# Reading an antibody interface on an MmcQ/YjbR protein

The target is a DNA-binding protein of the MmcQ/YjbR family. Its site centres on a helix running from Val53 to Thr62, where Met55 and Phe58 lie among the acidic Glu54, Glu57 and Glu61. Nearby are Asp51 and, on another helix, His89 and Arg90.

Target sequence: MSRELVNEICAAQPGAEWSDPWGGGHDCWKIGGKTFAVTGAVGTHVSVKTDSVEMAEFLIETGVAERAAYLHRSWVALPLDSAPDELAHRIRHSYRLVRGALPKKVQATLPSL

Starting antibody Fv: VH: QVQLVQSGAEVKKPGSSVKVSCKASGGSIYKYIISWVRQAPGQGLEWMGWILESEVLKNYAQKFQGRVIITADESSNTAYMELNSLKSEDTAVYYCAKPNFRFFVSSSYNKKEEEEIWGQGTMVTVSS VL: DIVLTQTPLSLPVSLGDQASISCRSSQSVVDSFGSSRLHWYLQKPGQSPKLLIYKISNRASGVPDRFSGSGSGTDFTLKISRVEAEDLGVYFCSQVGLGFRITFGAGTKLELK

Predicted structure:
Amino acid sequence: MSRELVNEICAAQPGAEWSDPWGGGHDCWKIGGKTFAVTGAVGTHVSVKTDSVEMAEFLIETGVAERAAYLHRSWVALPLDSAPDELAHRIRHSYRLVRGALPKKVQATLPSL
Amino acid sequence: QVQLVQSGAEVKKPGSSVKVSCKASGGSIYKYIISWVRQAPGQGLEWMGWILESEVLKNYAQKFQGRVIITADESSNTAYMELNSLKSEDTAVYYCAKPNFRFFVSSSYNKKEEEEIWGQGTMVTVSS
Amino acid sequence: DIVLTQTPLSLPVSLGDQASISCRSSQSVVDSFGSSRLHWYLQKPGQSPKLLIYKISNRASGVPDRFSGSGSGTDFTLKISRVEAEDLGVYFCSQVGLGFRITFGAGTKLELK
């Protein structure tokens, strides 16, 4: 249920593309070829990008998120049983950060926000 | 340059509520931690809570849990602190502050410092 | 919550004296990432508190070098090498704990003899 909600939120993002890069039940969501959310095969968490390493540390210290393994320190891992509004907010924010960092030419080919 | 300007002094009766505003200029309150601290006359500083609206997060000191509500409004660039069920011991100056976020976390990713900014304080007097 | 105990509560001085203020915490102030979030504030009469020293020993912008902070574990000290009239007021230590819960010491009043 919570994993399905995460996938629904990700799928709703304009131009979002799904993949399973390891063929083993991962949900990897991309915009313009760049990942904005990922849930592992056995995962109880979804990993998303935050504004900065400082913001990621803040979120971890408050207990709402954990270190996202194998990703840059500005990413965090949210429990899949987090409140739906929390999941939606952080996934949408990650999407905007990742989309906004794409080359301008790539951004111009994407559906409107 | 960020500035925080608070609403004016208030006189309240016991059992009532007060809502103090904290308007930011020179930056977006949406992206700041806004912390609320009070000081009773002749007494020390007492943290009440904070809000970080962009992350949909807030925390309250245990003493005020259930009586304090901290909110922020992006459109007016204003944070609010509401304290309910006022008692005479709630007579104090109430401050809002924007701490330097980097001083609260371990990382030194960006070496430039943001200054910590305090509002001017709002006197709330609770008397019969 | 972490209790901060300041000593002395009142510190009478002459201008030019060295002053030393102690802050003792009920437990370690080291966060999950190895940082000690122990700060010092000065509040002059009729003014808002002003950050003086952050993370034990770092002077905030514009703070004169006659102010220094030190300490480790649970014991911390603020020193003023040569007290000036503008240094008079109340000094507070503060810590930022888990969940960014904040506590303050009771304050030390630096005043003229």

None of these binders has been made or tested, so every structure and outcome is a computed prediction. H: and L: mark the binder's heavy and light chains, each numbered sequentially, and unprefixed residues belong to the target. Each round alters the template, the best design so far.

## Round 1: H:F101Y

H:Phe101, in CDR-H3, rests against Glu54, Met55 and Phe58. Is H:F101Y worth pursuing for binding? No, it is predicted to bind worse.

The variant has no reliable placement on the target. Tyrosine adds only a hydroxyl, which may be awkward to bury beside Met55 and Phe58.

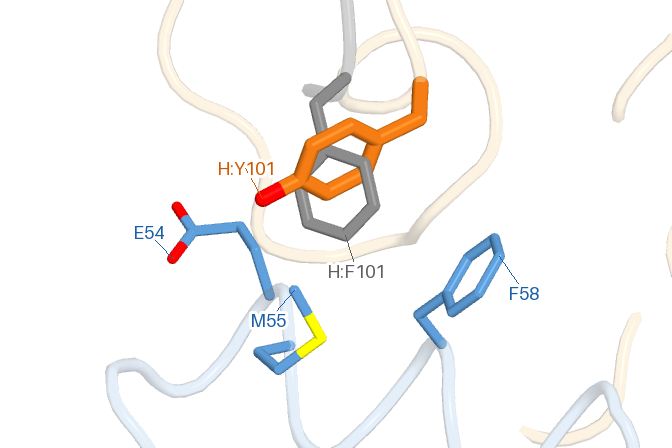
H:F101Y near Glu54, Met55 and Phe58, with the old side chain gray, the new one orange and target residues blue. Each close-up shows one of several predicted models, with close polar atoms joined by dashes; a bond that most other predictions lack is treated as absent in the text.

## Round 2: L:R37V

L:Arg37, in CDR-L1, forms a salt bridge with Glu61. Is L:R37V a help, a hindrance or neither? A large hindrance to predicted binding.

No convincing complex emerges. Valine is short and uncharged, so Glu61 probably loses an important partner.

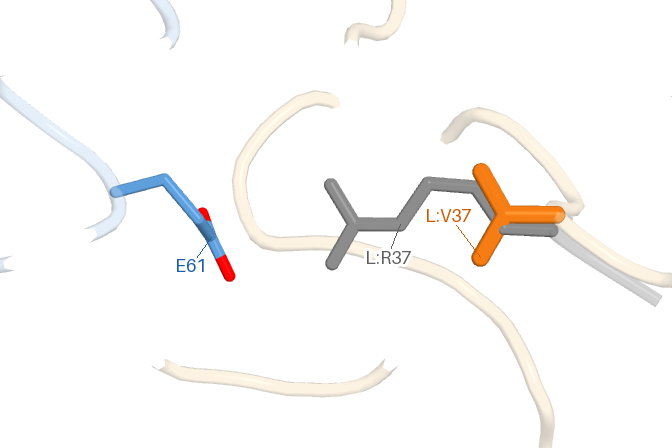
L:R37V beside Glu61.

## Round 3: L:L98F

L:Leu98, in CDR-L3, only grazes Glu61. Does predicted binding rise after L:L98F? Yes, it rises.

Phenylalanine lies against Glu61, Thr62 and Gly63, and H:Ser107 gains a hydrogen bond to Glu57. The broad ring seems to cover the helix end better than leucine. This becomes the template.

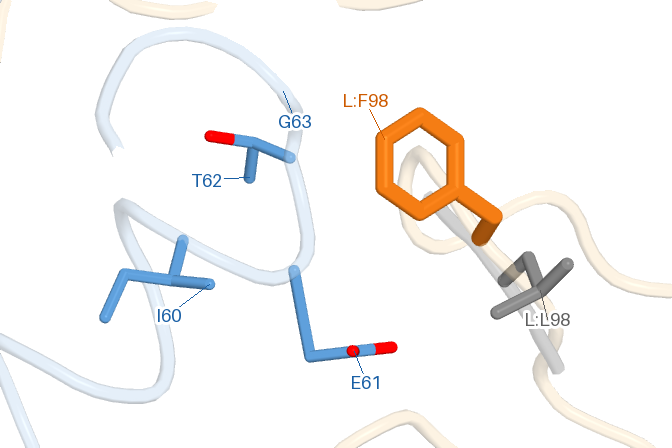
L:L98F with Ile60, Glu61, Thr62 and Gly63.

## Round 4: H:F103L + H:S106P + L:F100L

H:Phe103 has no lasting target contact, H:Ser106 makes a backbone hydrogen bond with Glu57, and L:Phe100 presses on Phe58, Glu61 and Thr62. Does H:F103L + H:S106P + L:F100L make a better binder? Yes, in the model it does.

H:Leu103 stays off the target, H:Pro106 packs against Glu57, and L:Leu100 keeps the ring's partners. L:Arg37 now also leans on Glu61. Proline may steady its loop and leucine may ease crowding, but their effects cannot be separated. All three swaps enter the template.

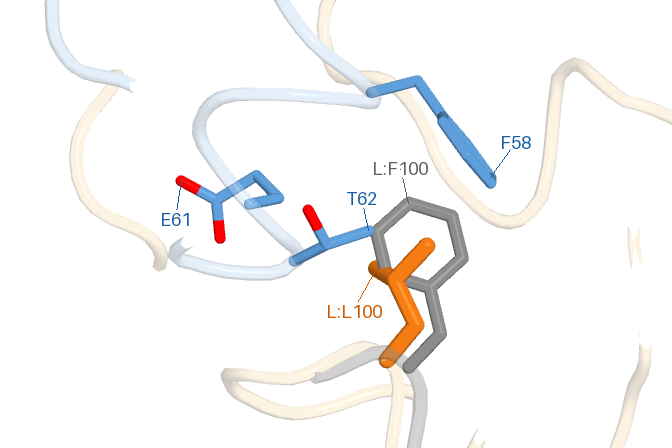
L:F100L against Phe58, Glu61 and Thr62.

## Round 5: H:R102N + H:E114A + L:G99K

H:Arg102 and H:Glu114 make no persistent contact, while L:Gly99 hydrogen-bonds to Glu61, backbone to backbone. How does H:R102N + H:E114A + L:G99K stack up against the template? Roughly level in predicted binding.

Both heavy-chain positions remain disengaged. L:Lys99 merely brushes Glu61 and Thr62, and L:Phe98 loses its hold on Glu61 and Gly63. H:Leu52 gains contact with Met55, perhaps compensating. The template stays.

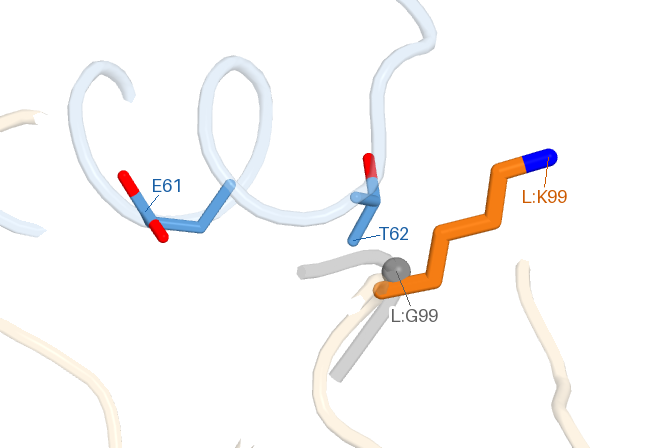
L:G99K near Glu61 and Thr62.

## Round 6: H:L52D + H:S108G + L:F98D

H:Leu52, in CDR-H2, touches Phe58, H:Ser108 skims Glu54, and L:Phe98 covers Glu61 and Gly63. Is H:L52D + H:S108G + L:F98D worth pursuing? No, it is expected to bind far worse.

The model cannot place it with confidence. Two hydrophobic contacts become negative charges facing an acidic helix, a plausible cause, though glycine could also loosen CDR-H3.

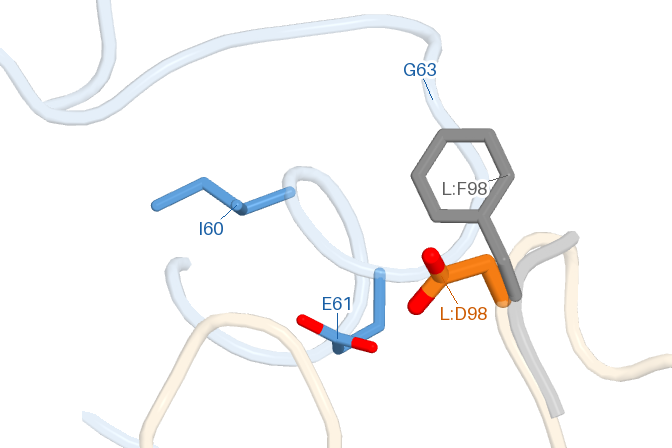
L:F98D, laid onto the earlier design's pose, with Ile60, Glu61 and Gly63.

## Round 7: H:F101Y + H:F104I + L:L100F

H:Phe101 meets Glu54, Met55 and Phe58, H:Phe104 hardly reaches Phe58, and L:Leu100 sits against Phe58, Glu61 and Thr62. What is the verdict on H:F101Y + H:F104I + L:L100F? A hindrance to modelled binding.

H:Ile104 does settle against Phe58, but H:Tyr101 and L:Phe100 keep only faint contacts, and H:Trp50 loses Phe58. The tyrosine is a suspect, having already fared worse alone.

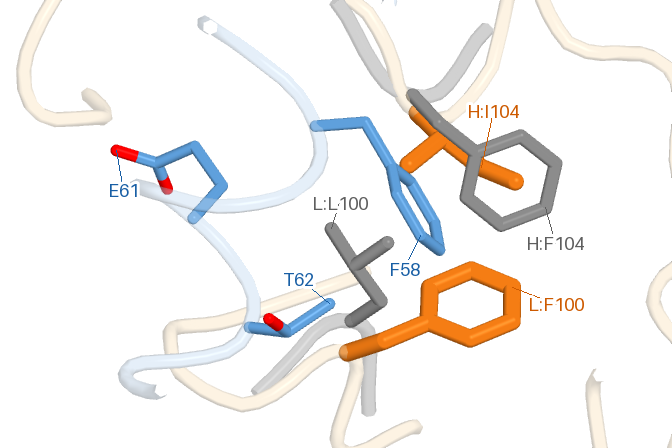
L:L100F and H:F104I with Phe58, Glu61 and Thr62.

## Round 8: L:S32Q

L:Ser32 hydrogen-bonds to Glu61. Does predicted binding rise after L:S32Q? No, it stays about flat.

Glutamine makes a hydrogen bond to the same residue, so its extra length apparently adds little. The template keeps serine.

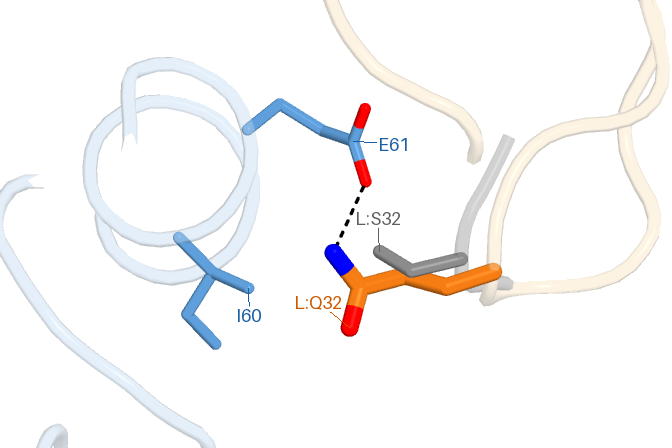
L:S32Q beside Ile60 and Glu61.

## Round 9: H:L52Q + H:F104R + L:D31A

H:Leu52 rests on Phe58, which H:Phe104 only grazes. L:Asp31 lies against Glu61 despite their like charges. Does H:L52Q + H:F104R + L:D31A make a better binder? No, the prediction is a much worse one.

All three new residues make only glancing contact. H:Trp50 loses Phe58 and H:Phe101 loses Glu54, although H:Leu57 picks up Phe58 and H:Val56 reaches Asp85. Polar side chains around Phe58 may cost more than removing the charge repulsion saves.

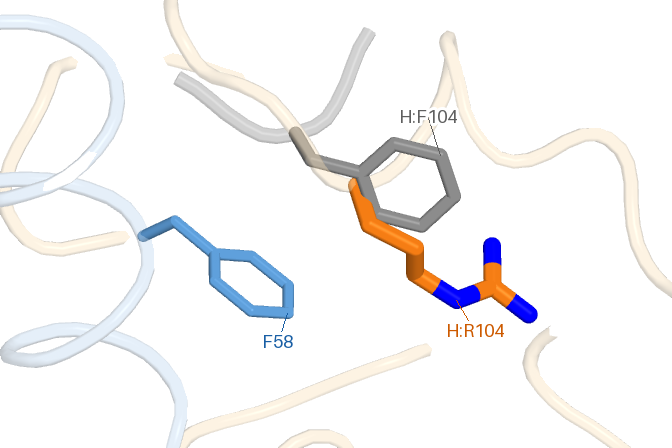
H:F104R next to Phe58.

## Round 10: H:I33F + H:L52Y + L:L100N

H:Ile33, in CDR-H1, and H:Leu52 both touch Phe58, as does L:Leu100, which also meets Glu61 and Thr62. Where does H:I33F + H:L52Y + L:L100N stand against the template? Ahead of it in predicted binding.

H:Phe33 stays on Phe58, and H:Tyr52 spans Met55 and Phe58. L:Asn100 still packs against the helix while hydrogen-bonding to Thr62 and the backbones of Phe58 and Glu61. H:Pro106 gains Glu61 as H:Val105 releases Phe58. Aromatic cover and new hydrogen bonds could both contribute, and the trio joins the template together.

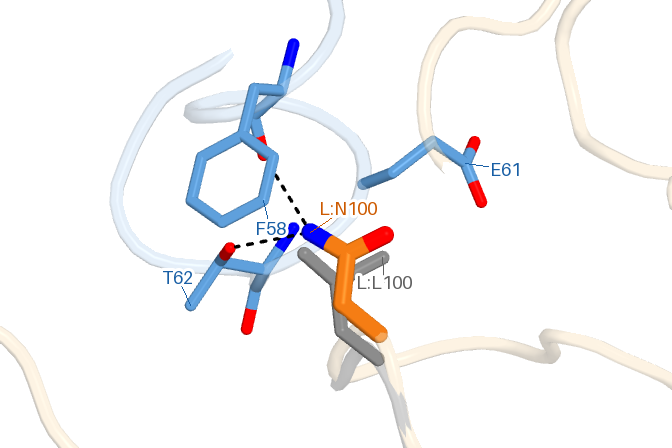
L:L100N among Phe58, Glu61 and Thr62.

## Round 11: H:E55F + H:F101Y + H:S107Y

H:Glu55 lies on Met55, near the like-charged Asp51, and holds Arg90 by a salt bridge and a backbone hydrogen bond. H:Phe101 touches Phe58, and H:Ser107 hydrogen-bonds to Glu57. Is H:E55F + H:F101Y + H:S107Y worth pursuing? No, computed binding is worse.

H:Phe55 packs against Asp51 and Met55 and keeps the backbone bond, but cannot form the salt bridge. Both new tyrosines scarcely reach the target. H:Tyr109 and H:Asn110 gain backbone hydrogen bonds with Glu54, apparently too little to offset these losses.

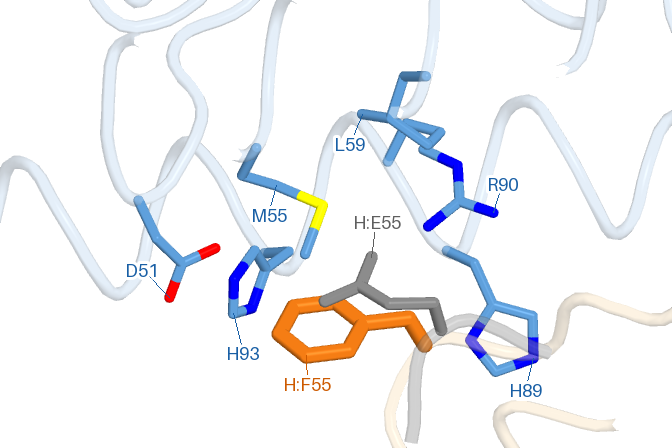
H:E55F with Asp51, Met55, His89 and Arg90.

## Round 12: H:Y109H

H:Tyr109 leans on Glu54. Does H:Y109H help, hinder or do neither? Neither, really, for predicted binding.

Histidine touches Val53 instead, seemingly trading one peripheral contact for an equivalent one. The template is unchanged.

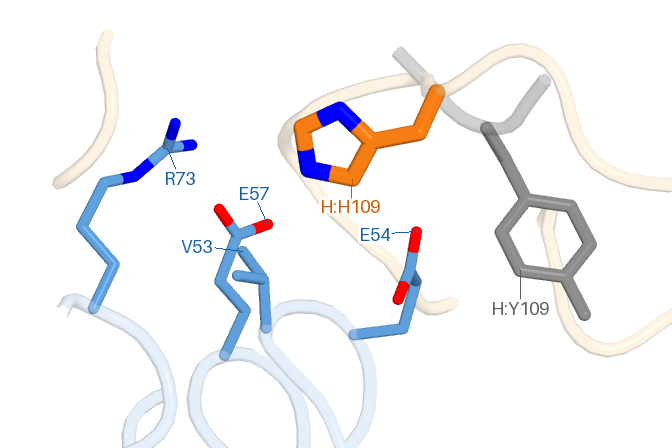
H:Y109H near Val53, Glu54, Glu57 and Arg73.

## Round 13: H:E53Q + L:V30L + L:N100Y

H:Glu53 and L:Val30 have no stable target contact, while L:Asn100 hydrogen-bonds to Phe58, Glu61 and Thr62. Does predicted binding rise after H:E53Q + L:V30L + L:N100Y? No, it falls sharply.

H:Gln53 and L:Leu30 remain uninvolved. L:Tyr100 touches the same residues as asparagine without its hydrogen bonds, and H:Pro106 loses Glu61. That points to the tyrosine, though indirect effects of the other swaps remain possible.

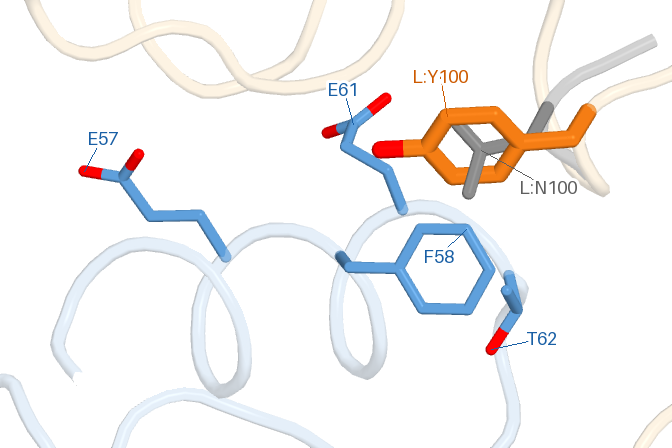
L:N100Y with Glu57, Phe58, Glu61 and Thr62.

## Round 14: H:V56I + H:F104E + H:Y109L

H:Val56 contacts His89, H:Phe104 now rests on Phe58, and H:Tyr109 meets Glu54. Does H:V56I + H:F104E + H:Y109L make a better binder? No, a far worse one is predicted.

Its position on the target is uncertain. Glutamate is the likeliest cause, putting negative charge beside Phe58 on an acidic helix, but none of these swaps is tried alone.

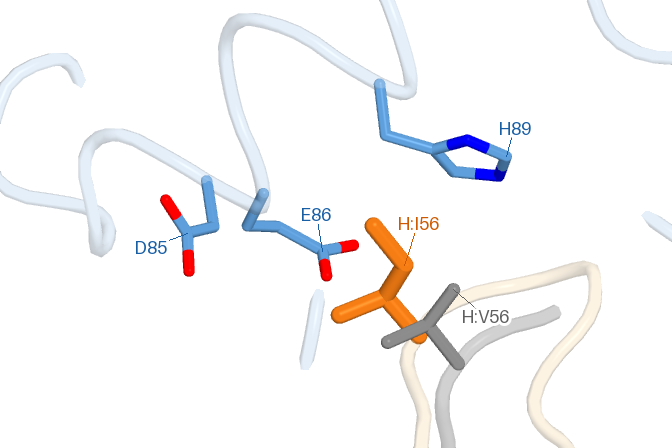
H:V56I near Asp85, Glu86 and His89.

## Round 15: H:E55L

H:Glu55 pairs with Arg90 and touches Met55, close to Asp51. How does H:E55L compare with the template? Far behind it in predicted binding.

No dependable pose is found. Leucine, like phenylalanine earlier, cannot form the salt bridge, which seems to matter more than relieving repulsion from Asp51.

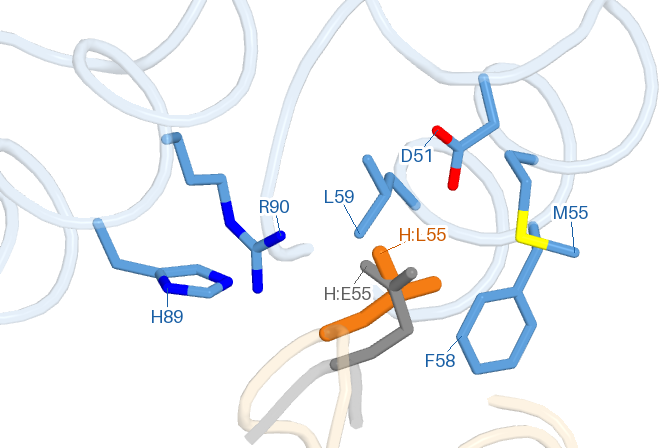
H:E55L with Asp51, Met55, Phe58 and Arg90.

## The resulting design

The template from round 10 is the best overall, with a confidently modelled interface and much better predicted binding than the start. Its net swaps are H:I33F + H:L52Y + H:F103L + H:S106P + L:L98F + L:F100N.

Final sequence: VH: QVQLVQSGAEVKKPGSSVKVSCKASGGSIYKYFISWVRQAPGQGLEWMGWIYESEVLKNYAQKFQGRVIITADESSNTAYMELNSLKSEDTAVYYCAKPNFRLFVPSSYNKKEEEEIWGQGTMVTVSS VL: DIVLTQTPLSLPVSLGDQASISCRSSQSVVDSFGSSRLHWYLQKPGQSPKLLIYKISNRASGVPDRFSGSGSGTDFTLKISRVEAEDLGVYFCSQVGFGNRITFGAGTKLELK

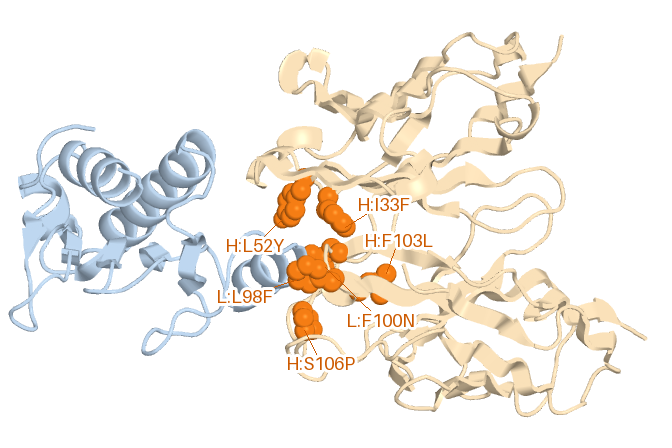
The final complex, with the target pale blue, the binder pale orange and side chains that differ from the start as orange spheres.

## What this target wants

The predictions favor aromatic cover around Phe58, supplied by H:Phe33, H:Trp50, H:Tyr52, H:Phe101 and H:Phe104, with L:Phe98 over the helix end. They also favor two charge pairs, L:Arg37 with Glu61 and H:Glu55 with Arg90, since removing either is very costly on its own.

Along the helix, the preferred design uses compact hydrogen-bonding side chains: L:Asn100 at Phe58, Glu61 and Thr62, and H:Ser107 at Glu57. Their support comes from combined swaps and is less certain. L:32 tolerates glutamine and H:109 tolerates histidine, without predicted gain.

The predictions discourage tyrosine at H:101, even alone. More tentatively, they argue against large rings at L:100, aspartate or glutamine at H:52, charges at H:104, and aspartate at L:98.